# Mutations in a minibinder against ribosomal RNA small subunit methyltransferase E

The target was ribosomal RNA small subunit methyltransferase E from Nitrospirota.

Target sequence: MPAFFVSSEQAVGTTIVIRGDLLRHLRTSLRVRPGEELRLTEDHVRRHRARVTSVTAEQLTASVLDTAQRPAGTAPAVILGQALLKHDQMDWVIQKATELGVAFVIPLITSRGVVRPDAARIKAQRERWNKIAFEAAQQAERWDIPEVMEPQAWPDWVGALPSAATRLLLHERRRSVPLSDIPLSEAVGEPFVLAIGPEGGWTEDETYAADQAGFRSVSLGERILRAETAALAGLTLLQGRLGQLR

Starting binder: MTEEEKEEEEKGLSTLRKTIKFAEDYISNLMKNHAKKKGIKLKFNGKIIVEGNTVTLNYTPESEDPDDEQIDKIIDMYKKFHKYLKHQLKRIYR

Here is the predicted structure of the unmutated complex.
Amino acid sequence: MPAFFVSSEQAVGTTIVIRGDLLRHLRTSLRVRPGEELRLTEDHVRRHRARVTSVTAEQLTASVLDTAQRPAGTAPAVILGQALLKHDQMDWVIQKATELGVAFVIPLITSRGVVRPDAARIKAQRERWNKIAFEAAQQAERWDIPEVMEPQAWPDWVGALPSAATRLLLHERRRSVPLSDIPLSEAVGEPFVLAIGPEGGWTEDETYAADQAGFRSVSLGERILRAETAALAGLTLLQGRLGQLR
Amino acid sequence: MTEEEKEEEEKGLSTLRKTIKFAEDYISNLMKNHAKKKGIKLKFNGKIIVEGNTVTLNYTPESEDPDDEQIDKIIDMYKKFHKYLKHQLKRIYR
Repeated sequence: MPAFFVSSEQAVGTTIVIRGDLLRHLRTSLRVRPGEELRLTEDHVRRHRARVTSVTAEQLTASVLDTAQRPAGTAPAVILGQALLKHDQMDWVIQKATELGVAFVIPLITSRGVVRPDAARIKAQRERWNKIAFEAAQQAERWDIPEVMEPQAWPDWVGALPSAATRLLLHERRRSVPLSDIPLSEAVGEPFVLAIGPEGGWTEDETYAADQAGFRSVSLGERILRAETAALAGLTLLQGRLGQLR
Repeated sequence: MTEEEKEEEEKGLSTLRKTIKFAEDYISNLMKNHAKKKGIKLKFNGKIIVEGNTVTLNYTPESEDPDDEQIDKIIDMYKKFHKYLKHQLKRIYR
């Protein structure tokens, strides 16, 4: 069972009141009954073990049994720059990146990408992706939810990245250092940016812009990986090296 | 609180501040680059201030062309980032 997000506005003494979409999910899909226990993450800072006391069509109430404070997090943030993939593949990457602890996801419009976001539908696409991240964060028992930010064209994104970050471009066989071998920055705490290309890879113009912006090209071994596999493997290896998979 | 626990908390706060600065600078740069591309001047009139468990977000980018719809969209993006920032700061101070 996931750890569900709640707000402090839902806390009344030692009772947490649940309404809306979460209530519907708990009643209809999970069929939670009085006496069952829930794990509730309040305002991203406290986690309660709570016993359900009542379930009605209008609300669920639960009594807090104990509370843990969120531990300090010392690992640098990982930002994923993900070239847009076909719908199911992009959804999958967002779900898995959330499970792997990413701080932000920035969808990228790239030269060889087959997906071009429709301006009229961009808001709905972001809402869909953020809902996937929200649900995956609860399932993975994260304390926070990564934001899927506004899609950016590659040149605009590269030109906007702050200098205080380690910048990694996943690029097969072009002067690449294995991601397992990159030196970690002695400036502890600065974010890492990992850019993952579309199925068709990067153009020469795109890699040149990355080089000029201080990206280091990294690789994931000798085999050709599908784009969504590369995203998962790259994030896993990077987070492992940052101590986040211990 | 042990010395080790105090050191970890301080490192965590420093790391969070670097993440916040990255995100603020990123959004600011998106605005500046768009305005430069269109020949529009921007005026920044604030910064993020963190004092204990209080956050003051005094950051209002302004365009000298008030009818630029792209600048308005970027300003809206910055307002949404303020909401994200508030949630992240609760990690340490609540």

All structures and effects described here were computed from models of the binding interface, and none was measured.

## 1. D25A+I27E

In the binder's first helix, D25 lay against target P162 and I27 against target M149. The mutant ranked far worse than the starting design, which remained the parent. A25 and E27 kept the same partners, so the contacts did not explain the loss. One possibility is that charged glutamate suited the nonpolar methionine less well than isoleucine had.

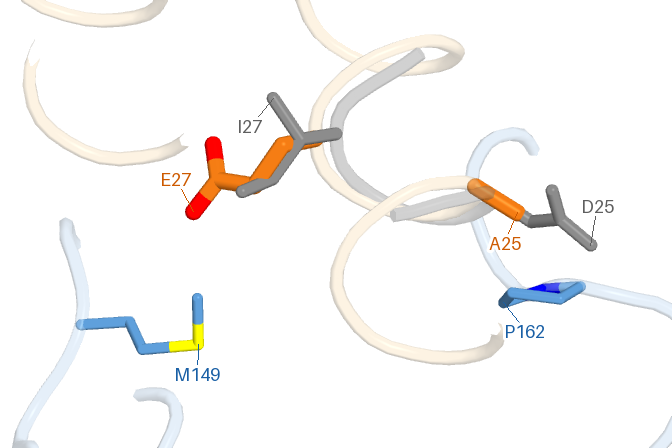
D25A+I27E, with old side chains in gray, new ones in orange, and target M149 and P162 in blue. Only one of the repeated predictions is pictured each time, with dashes for its possible hydrogen bonds; the discussion ignores those that don't recur across predictions.

## 2. H82A+H87D

Both histidines sat in the binder's second helix, where H87 touched target H44 and H82 had no consistent partner. The pair brought a large predicted gain, and this mutant became the parent.

D87 formed a salt bridge with target R70, although it also lay near the negative charge of target D144, while A82 stayed off the interface. Elsewhere, binder Y26 gained a hydrogen bond to target W157, binder F22 reached target L161, and binder K11 and T15 left target T74. The benefit may have come from this resettling, from the new charge pair, or simply from removing either histidine.

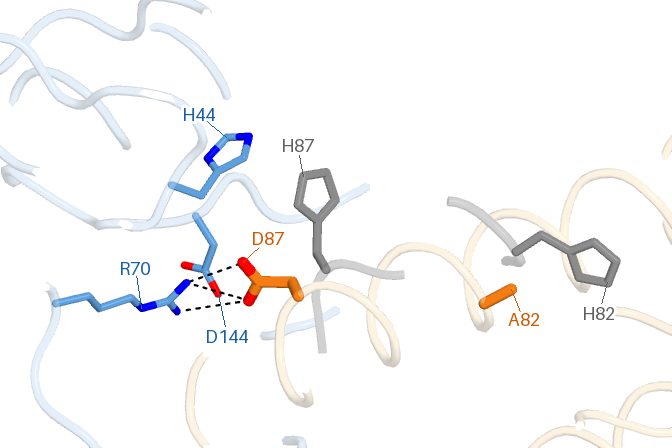
H82A+H87D near target H44, R70 and D144, with the old binder overlaid on the new pose.

## 3. Y26W+Y84F+R91K

Binder Y26 hydrogen-bonded to target W157 and nestled against target A160, L161 and P162. On the second helix, Y84 covered target A77, A103 and F104, while R91 lay along target R70, G73 and T74 and bonded to the G73 backbone. These mutations were predicted to diminish binding and were not kept.

W26 reached target I106 but lost the hydrogen bond. K91 gave up the backbone bonds and the contact with target T74, whereas F84 retained its neighbors. The lost polar contacts were a plausible cause, since even similar side chains place their donor atoms differently.

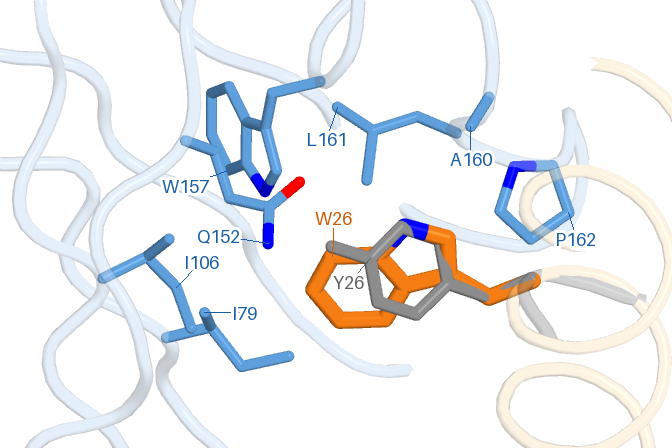
Y26W among target I79, I106, Q152, W157, A160, L161 and P162.

## 4. E8L+K90Q

Binder E8, early in the first helix, touched target G73. K90, late in the second, bonded to the backbone of target D43 and rested on target V45. The prediction was essentially unchanged, and the parent stayed. L8 made no lasting contact and Q90 kept only target V45, suggesting that the lost interactions contributed little.

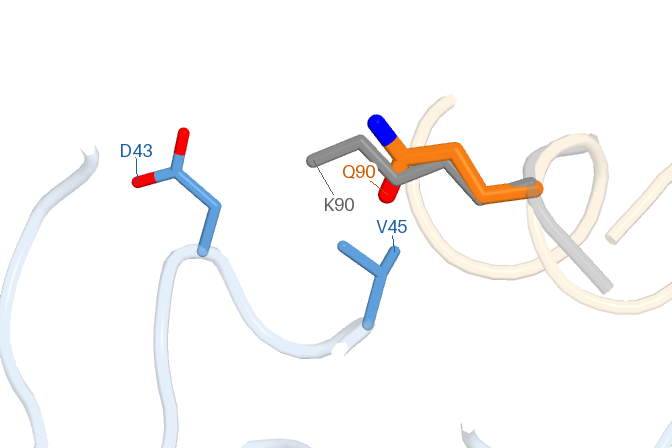
K90Q beside target D43 and V45.

## 5. F22I+Y26H

Binder F22 occupied a nonpolar patch formed by target I79, L161, P162, A165, P191 and V193. One helical turn along, Y26 lay against target W157 and A160 through P162. The mutant came out far behind in the prediction and was dropped.

It could not be placed reliably on the target, so no new contacts could be assigned. Shrinking both neighboring aromatics probably removed a main hydrophobic anchor, though their separate effects were unknown.

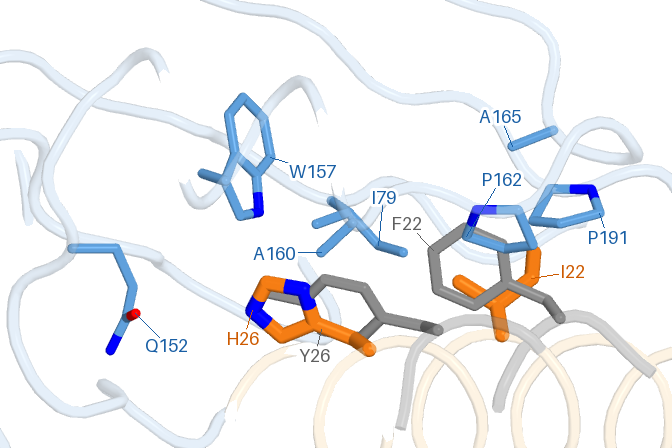
F22I+Y26H with target I79, Q152, W157, A160, P162, A165 and P191.

## 6. L30R+F81G+R91V

In the parent, L30 touched target A160, F81 rested on target F104 and M149, and R91 ran along target R70, G73 and T74. A large predicted loss followed, leaving the parent in place.

R30 formed a salt bridge with target E150, but G81 only grazed the target, and V91 touched target V45 and R70 without the former backbone bonds. Binder Y26 also lost its bond to target W157. Replacing phenylalanine with glycine removes packing surface and tends to destabilize a helix, which, with the lost bonds, may have outweighed the new salt bridge.

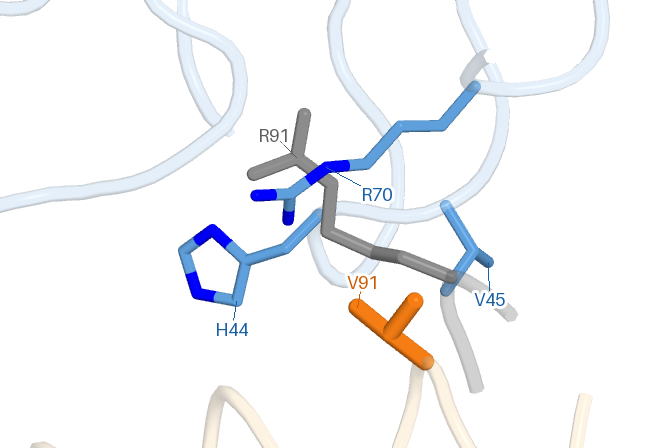
R91V near target H44, V45 and R70, with the old binder overlaid on the new pose.

## 7. P61V+M77Q+Y78F

Binder M77, in the second helix, contacted target M149. Neither its neighbor Y78 nor P61, in the second strand, consistently met the target. The mutant ranked better and was carried forward as the parent.

Q77 still touched target M149, V61 and F78 remained off the interface, and binder Y26 gained a hydrogen bond to target Q152. These small differences did not clearly account for the gain, which might instead have reflected how the binder's fold supported its helices.

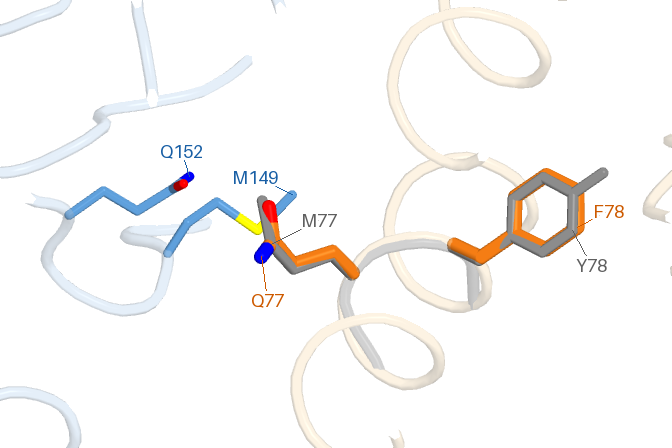
M77Q+Y78F with target M149 and Q152.

## 8. G12Y+F22Y

Binder G12 only brushed target T74, while F22 sat in the nonpolar patch around target I79 and V193. The combination was expected to hurt, so the parent was retained.

Y12 lay on target G73 and T74, and Y22 kept most of the patch but lost target L161. The bond from binder Y26 to target W157 disappeared, as did the salt bridge from binder D87 to target R70. A hydroxyl may have been unwelcome in the patch, or the bulk at position 12 may have shifted the binder.

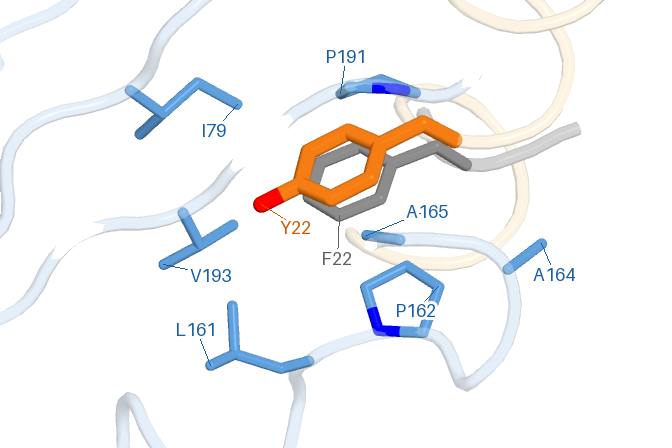
F22Y among target I79, L161, P162, A164, A165, P191 and V193.

## 9. Y26R+Y84N

Binder Y26 bonded to target Q152 and W157 with its ring against target A160 through P162, and Y84 covered target A77, A103 and F104. Replacing both was predicted to diminish binding sharply, and the mutant was set aside. No dependable arrangement of the complex emerged. Charged arginine and small, polar asparagine were probably poor substitutes for flat rings on these largely nonpolar surfaces.

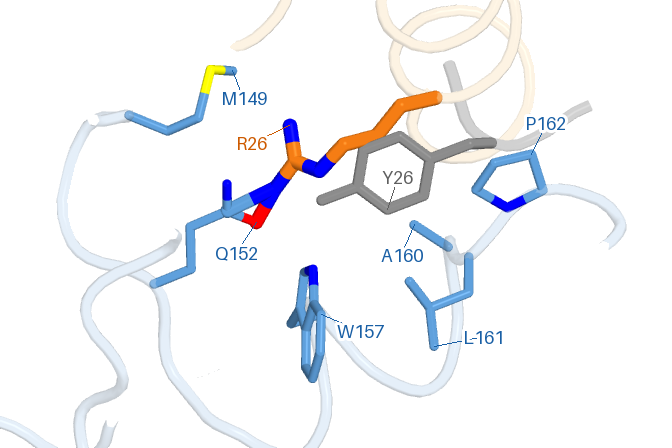
Y26R with target M149, Q152, W157, A160, L161 and P162.

## 10. E24T+E51D+Y93L

Binder E24 in the first helix, E51 in the first strand and Y93 in the terminal loop all lacked persistent target contacts. The mutant ranked about level with the parent and was not adopted. The new residues also stayed off the target, which likely explained the tolerance, although binder K90 and R91 lost some hydrogen bonding to the target backbone.

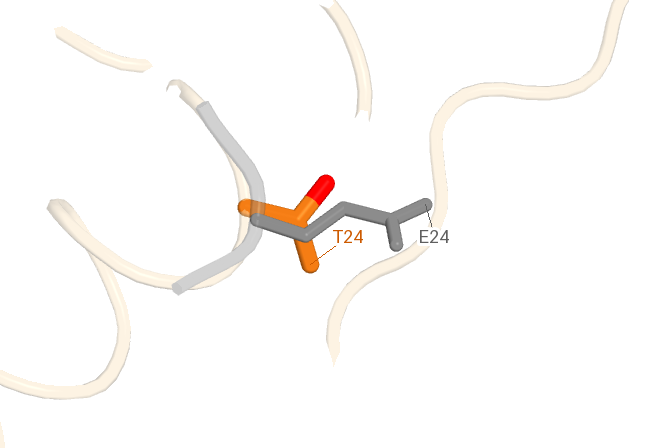
E24T, with no target residue near enough to be drawn.

## 11. N33G+Q77E+D87I

Binder N33 bonded to the backbone of target G159, Q77 touched target M149, and D87 paired with target R70 close to target D144. Neither a gain nor a loss was predicted, and the parent stood.

G33 lost its contact, and I87 traded the salt bridge for packing against target H44. E77 formed a salt bridge with target R126 and bonded to the backbone of target E150, while binder Q88 gained a bond to target D144. Gains and losses may have canceled, or these polar contacts may each have mattered little.

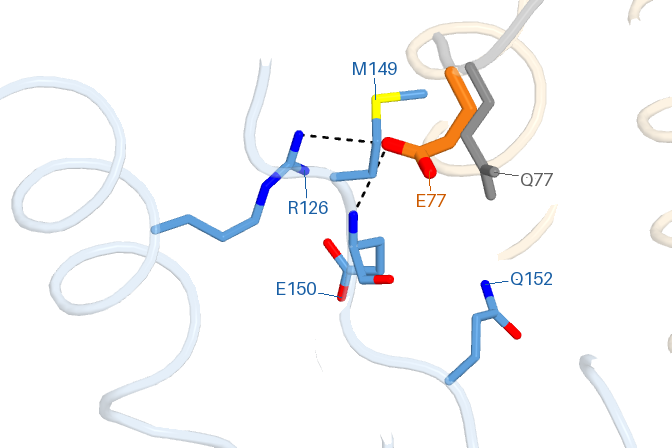
Q77E with target R126, M149, E150 and Q152.

## 12. T15H+K18Y+Y84M

In the binder's first helix, T15 touched target G189, and K18 lay along target V188 through E190, bonding to the V188 backbone. Binder Y84 rested on target A77, A103 and F104. This mutant ranked far worse and was discarded.

H15 added contacts with target T74 through P76, but Y18 lacked the backbone bond and M84 no longer reached target A103. Binder R91 also loosened its hold on target G73. Loss of the lysine's bond, loss of the ring at position 84, or crowding by histidine could each have been responsible.

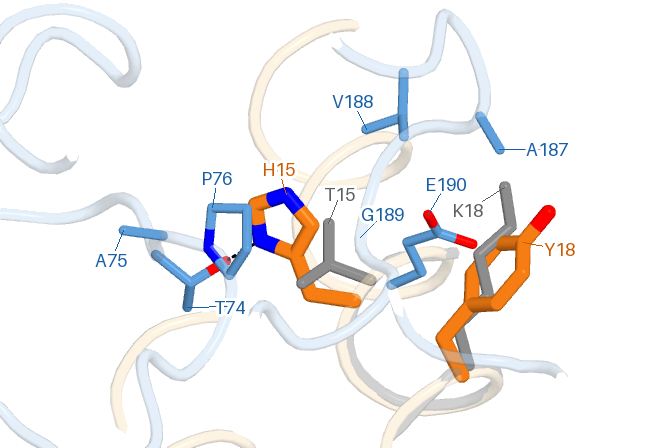
T15H+K18Y with target T74 through P76 and A187 through E190.

## 13. N45D+Q77E+D87I

Binder N45, in the first strand, had no regular target partner, whereas Q77 met target M149 and D87 paired with target R70. The mutant came out roughly even in the prediction, so the parent was kept.

D45 stayed off the interface, and I87 again touched target H44. E77 bonded to the backbone of target E150, but this time sat near that residue's negative charge without bridging to target R126. The similar outcome with and without that bridge suggested it was not decisive.

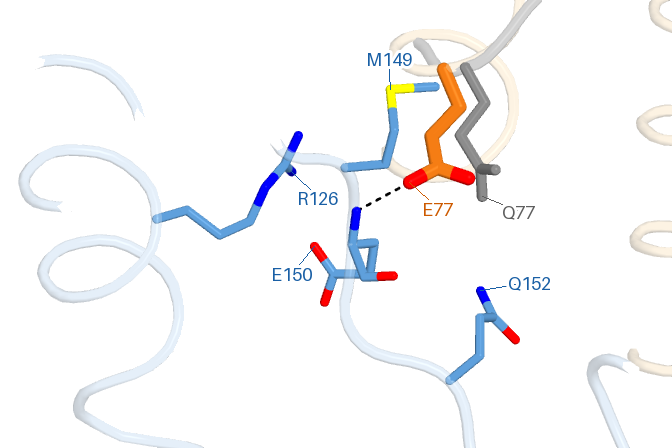
Q77E beside target R126, M149, E150 and Q152.

## 14. D25M+N29V+K73Y

Binder D25 touched target P162, N29 bonded to the backbone of target A160, and K73 formed a salt bridge with target E150. The result was a predicted loss, and the parent remained.

Each new side chain touched the same partner, but the hydrogen bond and salt bridge were gone, along with the bond from binder N33 to target G159. Extra hydrophobic surface apparently did not make up for the polar interactions here.

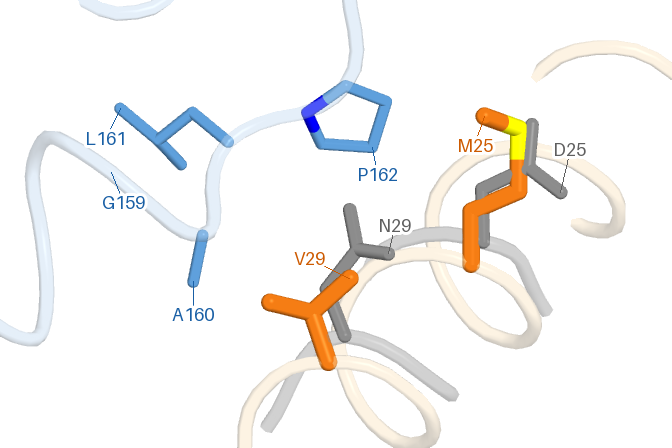
D25M+N29V with target G159, A160, L161 and P162.

## 15. M31L+N33G+D87F

Binder M31 had no stable target contact, N33 bonded to the backbone of target G159, and D87 paired with target R70. The mutations were expected neither to help nor to hurt, and were not carried forward.

L31 and G33 lay clear of the target, while F87 rested against target H44 and D144. Packing and relief of repulsion may have offset the missing salt bridge, consistent with the isoleucine mutants at this position.

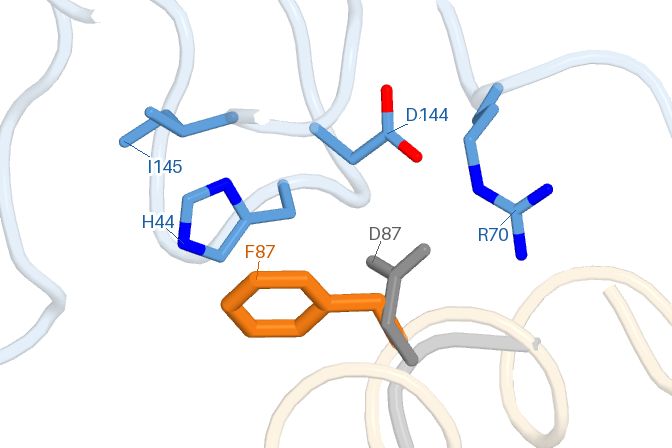
D87F with target H44, R70, D144 and I145.

## Final design and the target's preferences

The best design was mutant 7, which carried H82A+H87D and P61V+M77Q+Y78F. It ranked far better than the start, and its interface was predicted with confidence.

Final binder: MTEEEKEEEEKGLSTLRKTIKFAEDYISNLMKNHAKKKGIKLKFNGKIIVEGNTVTLNYTVESEDPDDEQIDKIIDQFKKFAKYLKDQLKRIYR

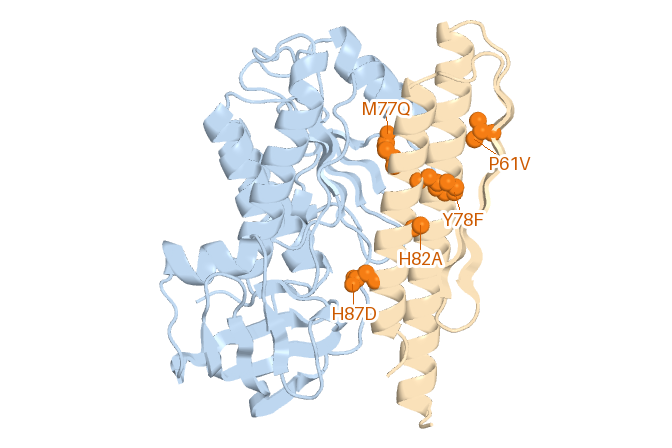
The final complex, with the target in pale blue, the binder in pale orange and side chains that differ from the start as orange spheres.

The predictions favored aromatic side chains on both binder helices, although no mutation was tested alone. On the first helix, these were F22 in the nonpolar patch around target I79 and V193, and Y26, which combined ring packing with a hydrogen bond to target W157. On the second, they were F81 and Y84 against target F104. Around this core, the favored designs kept binder K18, N29 and R91 as hydrogen-bond partners for the target backbone, and binder K73 opposite target E150.

Binder position 87 accepted aspartate, isoleucine or phenylalanine, and the changes tried at 8, 33, 77 and 90 were tolerated. The predictions argued against combinations that shrank or removed the core rings, placed tyrosine at 22 or tryptophan at 26, put a charge at 27, or exchanged the polar side chains at 18, 29, 73 and 91 for more hydrophobic ones.